# Edits to a minibinder against the chaperone LcrH/SycD

The target was the type III secretion low calcium response chaperone LcrH/SycD from Gammaproteobacteria.

Target sequence: MIIANINQEVSLAQLIAIIEQALTQPQTQPQQNISSEILNATYQQAVDAYQQLQLSPALTAFTYLVMYQPCERKYLIGLASTLHALEQYQYALVFYGYASLLDARDAGVTFRIAQCYLAIEQTSEAIDALQTSIEQSFIAPVQPDIRRLAQALLDEIL

Starting binder sequence: MNKNGKSDKEELEEFYKELEGKEDVSPEEAKELGKERMLKLIAAKMNAGSIVKFALYFTKKFVLK

All structures and binding effects described here were computed rather than measured.

## Trial 1: Lys60Arg

The Lys60Arg edit seemed to do nothing for predicted binding, so the starting design remained the reference, the best design so far. In binder helix 3, Lys60 formed a salt bridge with target Asp128, whereas arginine hydrogen-bonded to target Thr132. One polar contact may simply have replaced another.

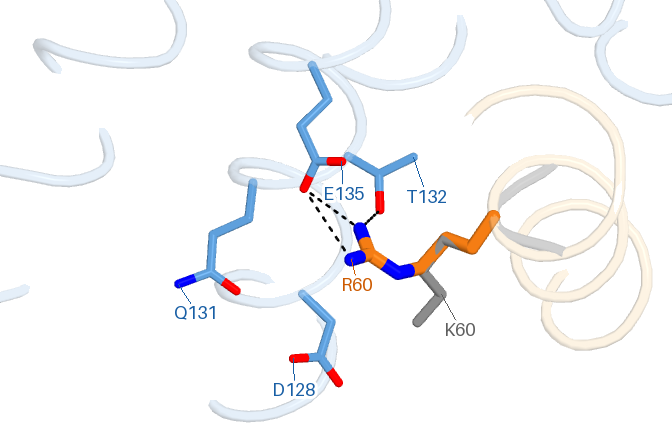
Lys60Arg near target Asp128 and Thr132, with the old side chain gray, the new one orange and target residues blue. These views use one predicted model apiece and draw its polar contacts as dashes; a bond that most other predictions lack is treated as absent in the text.

## Trial 2: Phe54Val and Ala55Tyr

Phe54Val with Ala55Tyr was predicted to reduce affinity and was discarded. In helix 3, Phe54 had rested against target Leu101, and Ala55 against target Gly97 and Leu101. The variant could not be placed reliably. Tyrosine may have been too large for the space alanine occupied, although neither edit was tested alone.

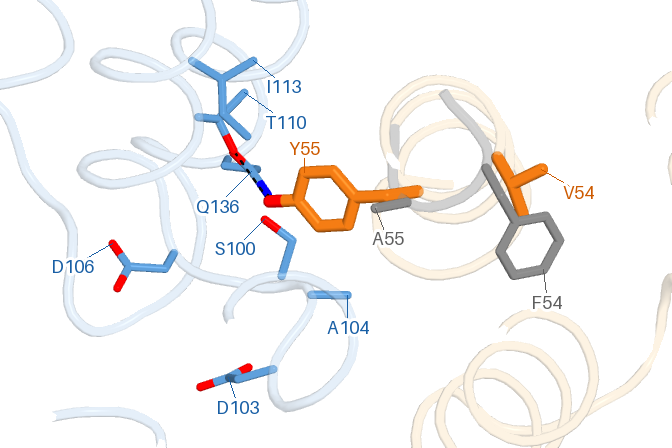
Ala55Tyr and Phe54Val, with target Ser100, Ala104, Thr110 and Ile113.

## Trial 3: Lys35Met and Ala48Glu

Once Lys35Met and Ala48Glu were introduced, the modelled interaction persisted essentially unaltered, and the reference stood. In helix 2, Lys35 had hydrogen-bonded to the backbone of target Leu102 but lay near the like-charged target Arg105. Methionine instead met target Leu23, Thr24 and Leu101, possibly an even trade. In helix 3, Glu48 kept alanine's contact with target Val94.

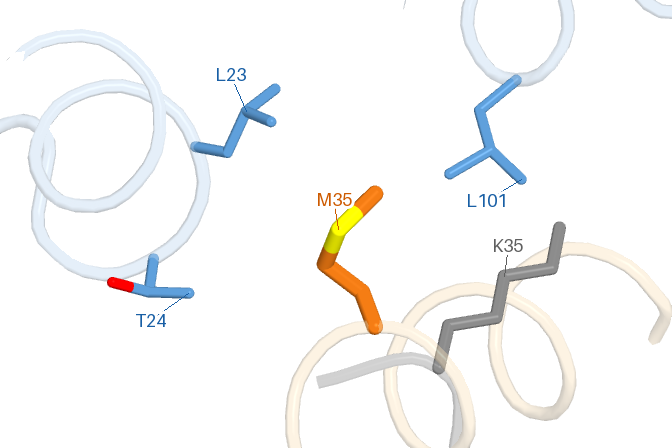
Lys35Met with target Leu23, Thr24 and Leu101, the old binder overlaid on the new pose.

## Trial 4: Glu36Leu and Ala55Ile

The Glu36Leu and Ala55Ile edits seemed to hurt predicted binding severely and were dropped. Binder Glu36 had lain against target Cys71, but no dependable placement emerged for the variant. As in trial 2, a larger residue at binder position 55 may have crowded the surface around target Gly97.

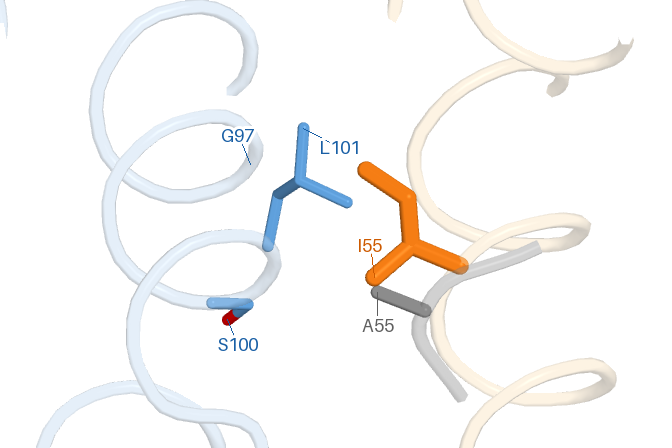
Ala55Ile with target Gly97, Ser100 and Leu101.

## Trial 5: Leu39Ile and Leu64Lys

Leu39Ile with Leu64Lys was computed to be affinity-reducing and was not kept. Binder Leu39 had nestled among target Leu23, Cys71, Tyr98, Leu101 and Leu102, while Leu64, ending helix 3, contacted target Glu135, Gln136 and Ile139. Altered branching or added charge could have disturbed this packing, but the new pose was uncertain.

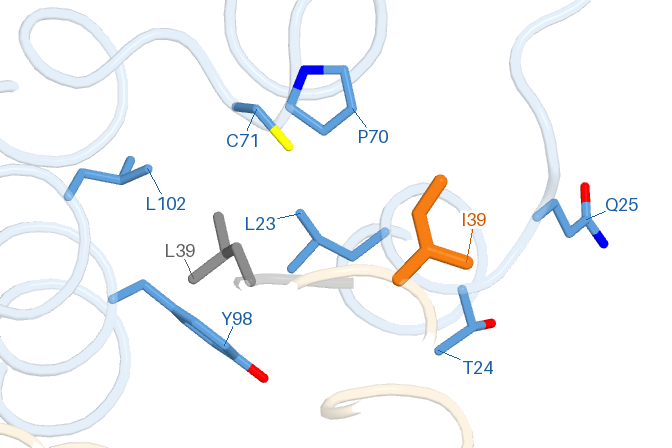
Leu39Ile overlaid on the earlier pose, with target Leu23, Cys71, Tyr98 and Leu102.

## Trial 6: Leu56Val and Lys60Arg

With Leu56Val and Lys60Arg in place, the predicted interaction weakened, and the reference was retained. Because Lys60Arg alone had been neutral, suspicion fell on Leu56Val. The shorter valine may not have reached target Ala129 as leucine did, though the model was too uncertain to show this.

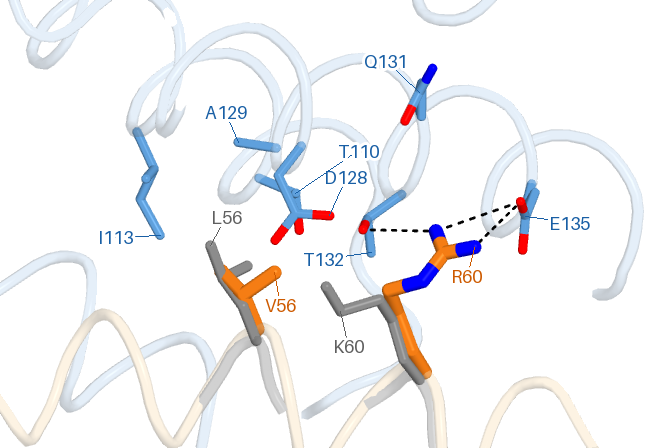
Lys60Arg and Leu56Val, with target Asp128, Ala129 and Thr132.

## Trial 7: Glu36Val and Leu64Asn

The Glu36Val and Leu64Asn edits appeared to hurt modelled binding and were set aside. The variant's contacts could not be established. Polar asparagine may have suited target Ile139 less well than leucine, but replacing binder Glu36 beside target Cys71 could equally have been responsible.

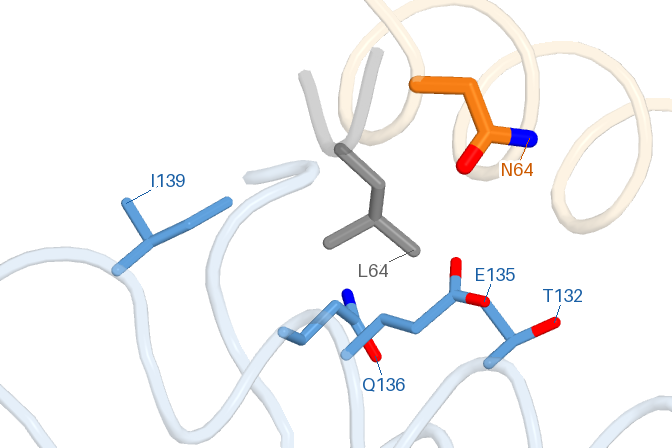
Leu64Asn with target Glu135, Gln136 and Ile139.

## Trial 8: Ala48Arg and Phe54Leu

Ala48Arg with Phe54Leu was predicted to be strongly affinity-enhancing and became the reference. Binder Arg48 kept the contact with target Val94 and reached target Glu20 to form a salt bridge. Leu54 lacked phenylalanine's steady contact with target Leu101. Arginine's reach and charge offered the likelier explanation, although the edits were not separated.

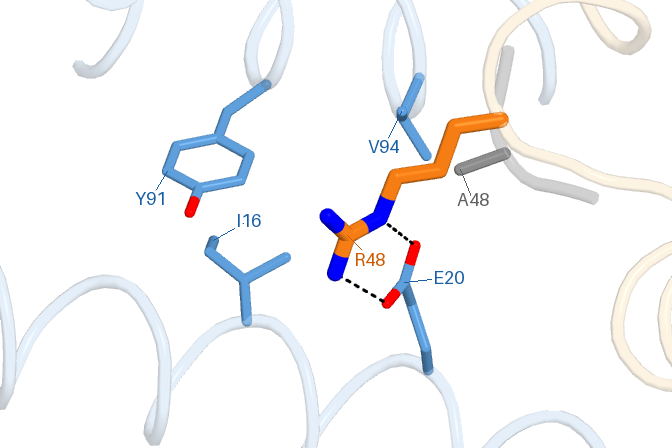
Ala48Arg with target Glu20, Tyr91 and Val94.

## Trial 9: Lys45Arg and Thr59Ile

Once Lys45Arg and Thr59Ile were introduced, the computed interaction weakened, and neither was kept. Binder loop position 45 made no lasting target contact in either form. In helix 3, Ile59 retained target Ala104 and Gln136 and added Thr132, but binder Leu56 lost target Ala129. Extra bulk may have unsettled neighbouring packing.

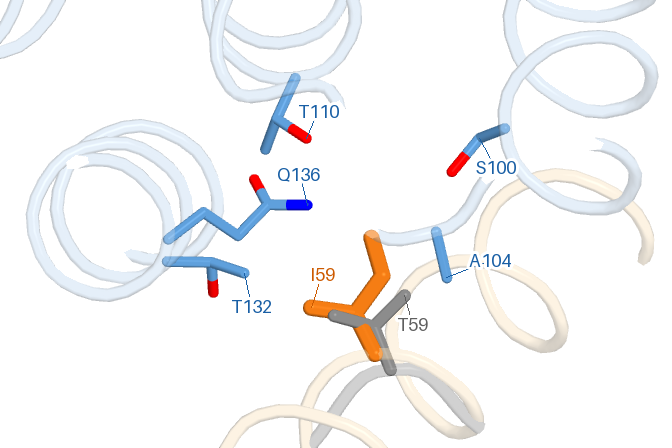
Thr59Ile with target Ala104, Thr132 and Gln136.

## Trial 10: Pro27Asp and Arg37Met

The Pro27Asp and Arg37Met edits seemed to help predicted binding, and both entered the reference. Neither helix 2 position had engaged the target steadily before. Asp27 now formed a salt bridge with target Arg105, and Met37 grazed target Leu101. The pose shifted, bringing binder Met38 against target Leu76 and Tyr98 while binder Leu39 withdrew from target Tyr98 and Leu102. Both charge pairing and repacking may have contributed.

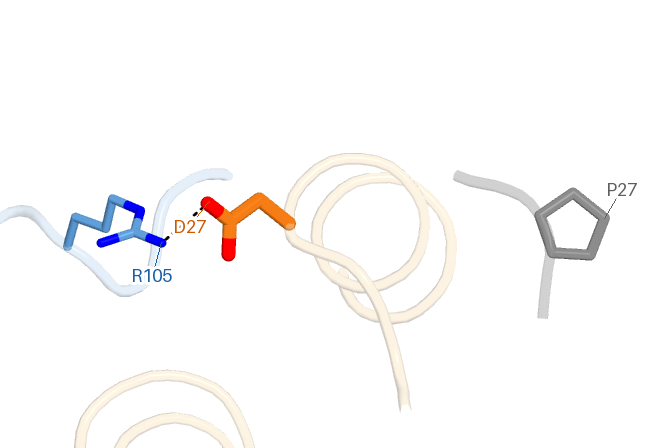
Pro27Asp with target Arg105, the old binder overlaid on the new pose.

## Trial 11: Ile42Gly and Thr59Tyr

Ile42Gly with Thr59Tyr was predicted to reduce affinity sharply and was rejected. In helix 2, Ile42 had covered target Leu23, Thr24 and Tyr98, whereas glycine, lacking a side chain, made only faint contact. Tyr59 reached further across the target, but binder Leu64 lost target Glu135 and Gln136. Lost hydrophobic packing and crowding were both plausible causes.

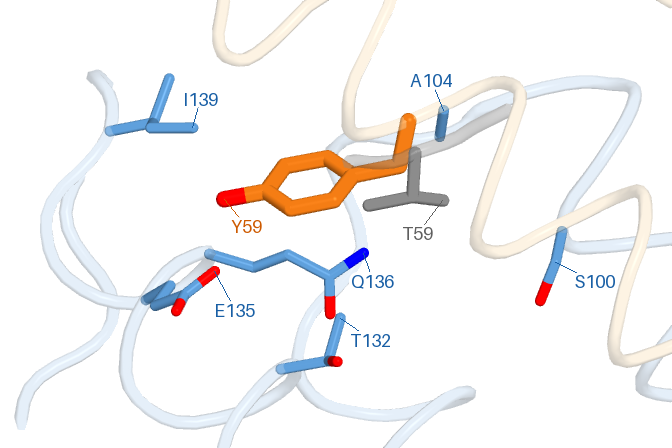
Thr59Tyr with target Ala104, Thr132, Gln136 and Ile139.

## Trial 12: Gly34Phe and Val63Glu

After Gly34Phe and Val63Glu were introduced, the modelled interaction weakened greatly, and the reference stood. In helix 2, Phe34 leaned on target Leu101, which glycine had only skimmed. In helix 3, Glu63 exchanged valine's packing against target Ala104 and Arg105 for a salt bridge with Arg105. These contacts looked favourable and did not explain the loss, but the binder also adopted a different pose.

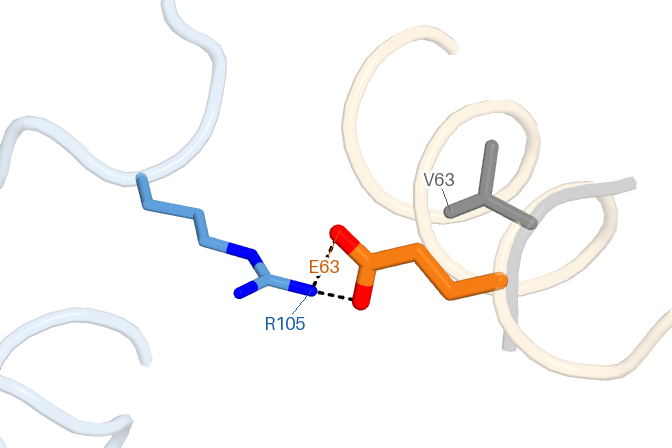
Val63Glu with target Arg105, the old binder overlaid on the new pose.

## Trial 13: Met38Leu

The Met38Leu edit seemed to hurt predicted binding badly and was discarded. Binder Met38 had contacted target Leu76, Tyr98 and Leu102. Leucine kept Tyr98 and Leu102 and added Leu101, but lost Leu76. This isolated edit suggested that hydrophobicity was insufficient, and that the site favoured methionine's longer, unbranched chain.

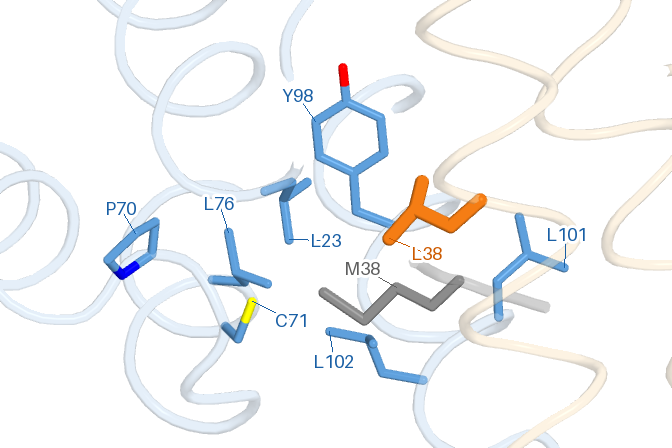
Met38Leu with target Leu76, Tyr98, Leu101 and Leu102.

## Trial 14: Met38Ser and Thr59Ser

Met38Ser with Thr59Ser was computed to be strongly affinity-reducing and was dropped. Small, polar Ser38 lost target Leu76 and merely brushed target Tyr98, Leu101 and Leu102. Ser59 gained hydrogen bonds to target Gln136 and the backbone of target Ala104. Given trial 13, losing methionine probably dominated.

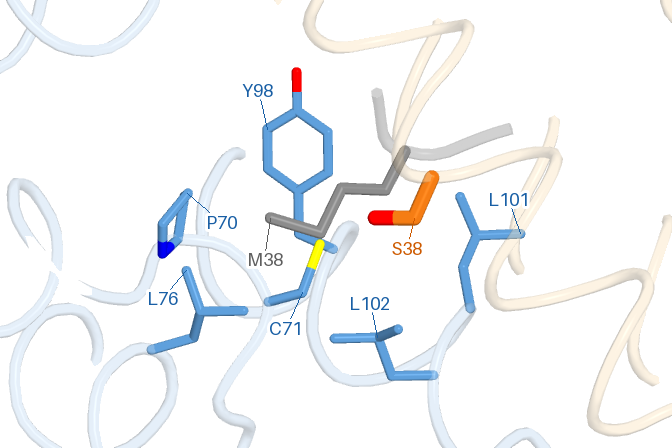
Met38Ser with target Leu76, Tyr98, Leu101 and Leu102.

## Trial 15: Leu39Val and Val63Met

With Leu39Val and Val63Met in place, the predicted interaction stayed about the same, and neither was adopted. Binder Leu39 by now only grazed target Cys71, so valine had little to lose. Met63 extended to target Glu135, Gln136 and Ile139, but losses elsewhere, including binder Ile51's contact with target Gly97, may have offset this.

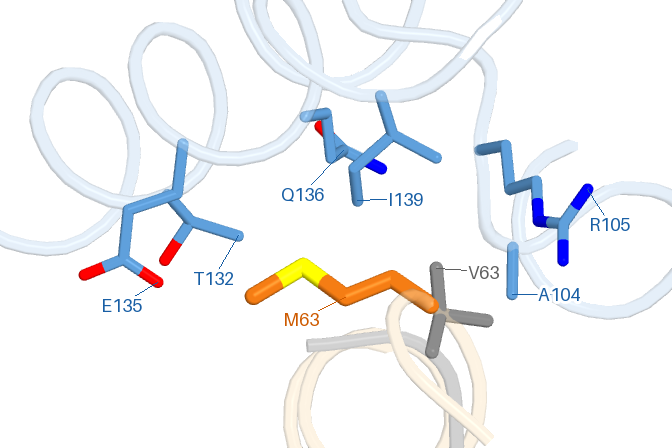
Val63Met with target Ala104, Arg105, Glu135, Gln136 and Ile139.

## Trial 16: Arg48Phe

The Arg48Phe edit seemed to help computed binding and was carried into the reference. Binder Arg48 had by then left target Glu20, hydrogen-bonding to target Gln90 and lying along Tyr91 and Val94. Phenylalanine instead settled against target Gln90, Leu93, Tyr117 and Ile120. This largely hydrophobic patch plausibly suited an aromatic ring.

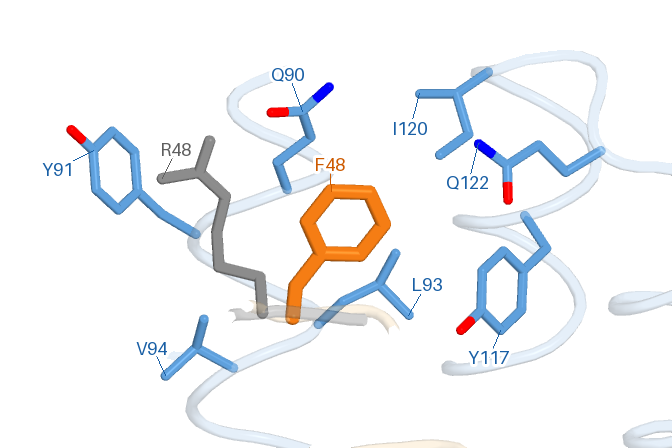
Arg48Phe with target Gln90, Leu93, Tyr117 and Ile120.

## Trial 17: Leu41Trp and Leu56Ile

Leu41Trp with Leu56Ile was predicted to reduce affinity greatly and was rejected. In helix 2, Trp41 made only marginal target contact, as leucine had. Ile56 lost leucine's packing against target Ala129, and binder Met38 lost target Leu76. Either tryptophan's bulk or isoleucine's branching near the backbone may have disturbed the fit.

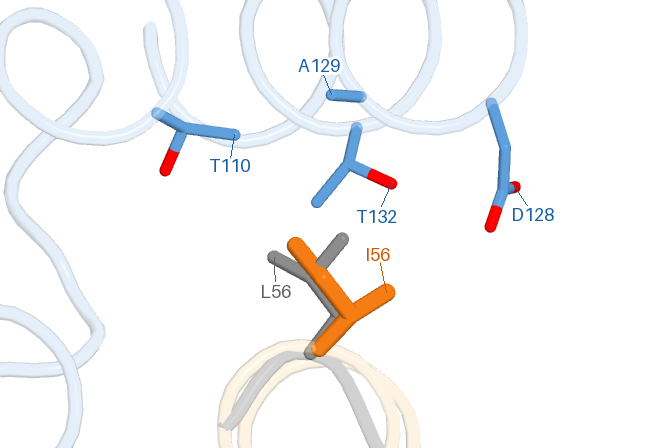
Leu56Ile with target Thr110, Asp128, Ala129 and Thr132.

## Trial 18: Phe15Leu and Gly49Asp

Once Phe15Leu and Gly49Asp were introduced, the modelled interaction was largely unchanged, and the reference was retained. Position 15, in binder helix 1, had no steady target partner with either residue. In helix 3, Asp49 turned glycine's slight contact with target Tyr117 into a hydrogen bond, but repulsion from nearby target Glu125 may have cancelled any benefit.

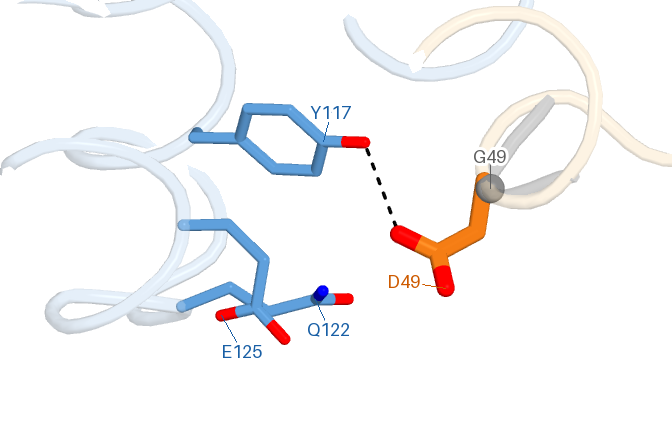
Gly49Asp with target Tyr117, Gln122 and Glu125.

## Final design: Pro27Asp, Arg37Met, Ala48Phe and Phe54Leu

The design from trial 16 was the best overall. It was predicted to bind far better than the start, and its interface was modelled with confidence.

Final binder sequence: MNKNGKSDKEELEEFYKELEGKEDVSDEEAKELGKEMMLKLIAAKMNFGSIVKLALYFTKKFVLK

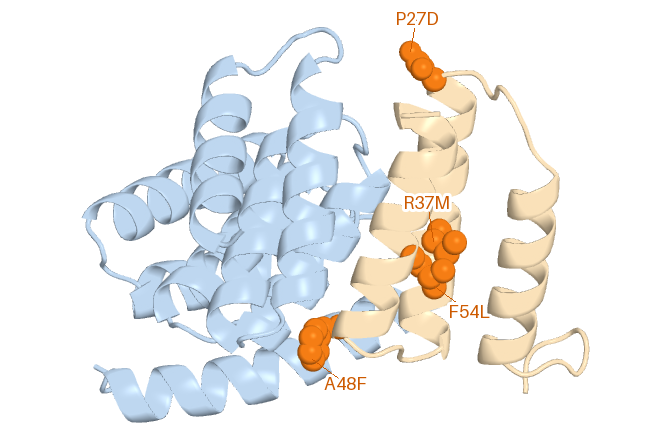
The final complex, with the target pale blue, the binder pale orange and side chains that differ from the start as orange spheres.

## What the predictions favoured

The predictions favoured a mainly hydrophobic face on binder helices 2 and 3. In helix 2, the clearest preference was for flexible Met38, reaching target Leu76, alongside Ile42 against target Leu23 and Tyr98. In helix 3, aromatic Phe48 was preferred against target Leu93, Tyr117 and Ile120. Paired edits pointed less firmly to small Ala55, compact Thr59 and leucines at binder positions 56 and 64. Binder Ile51, Val52 and Phe58 added nonpolar packing but were never varied.

Complementary charges accompanied this face, with binder Asp27 pairing with target Arg105 and binder Lys60 with target Asp128, although arginine served about as well at position 60.

The predictions argued against shortening or branching binder Met38. On the weaker evidence of combined edits, they also disfavoured bulk at binder positions 34, 41, 55 and 59, glycine at 42, valine or isoleucine at 56, nonpolar replacements for Glu36, and charged or polar residues at 63 and 64.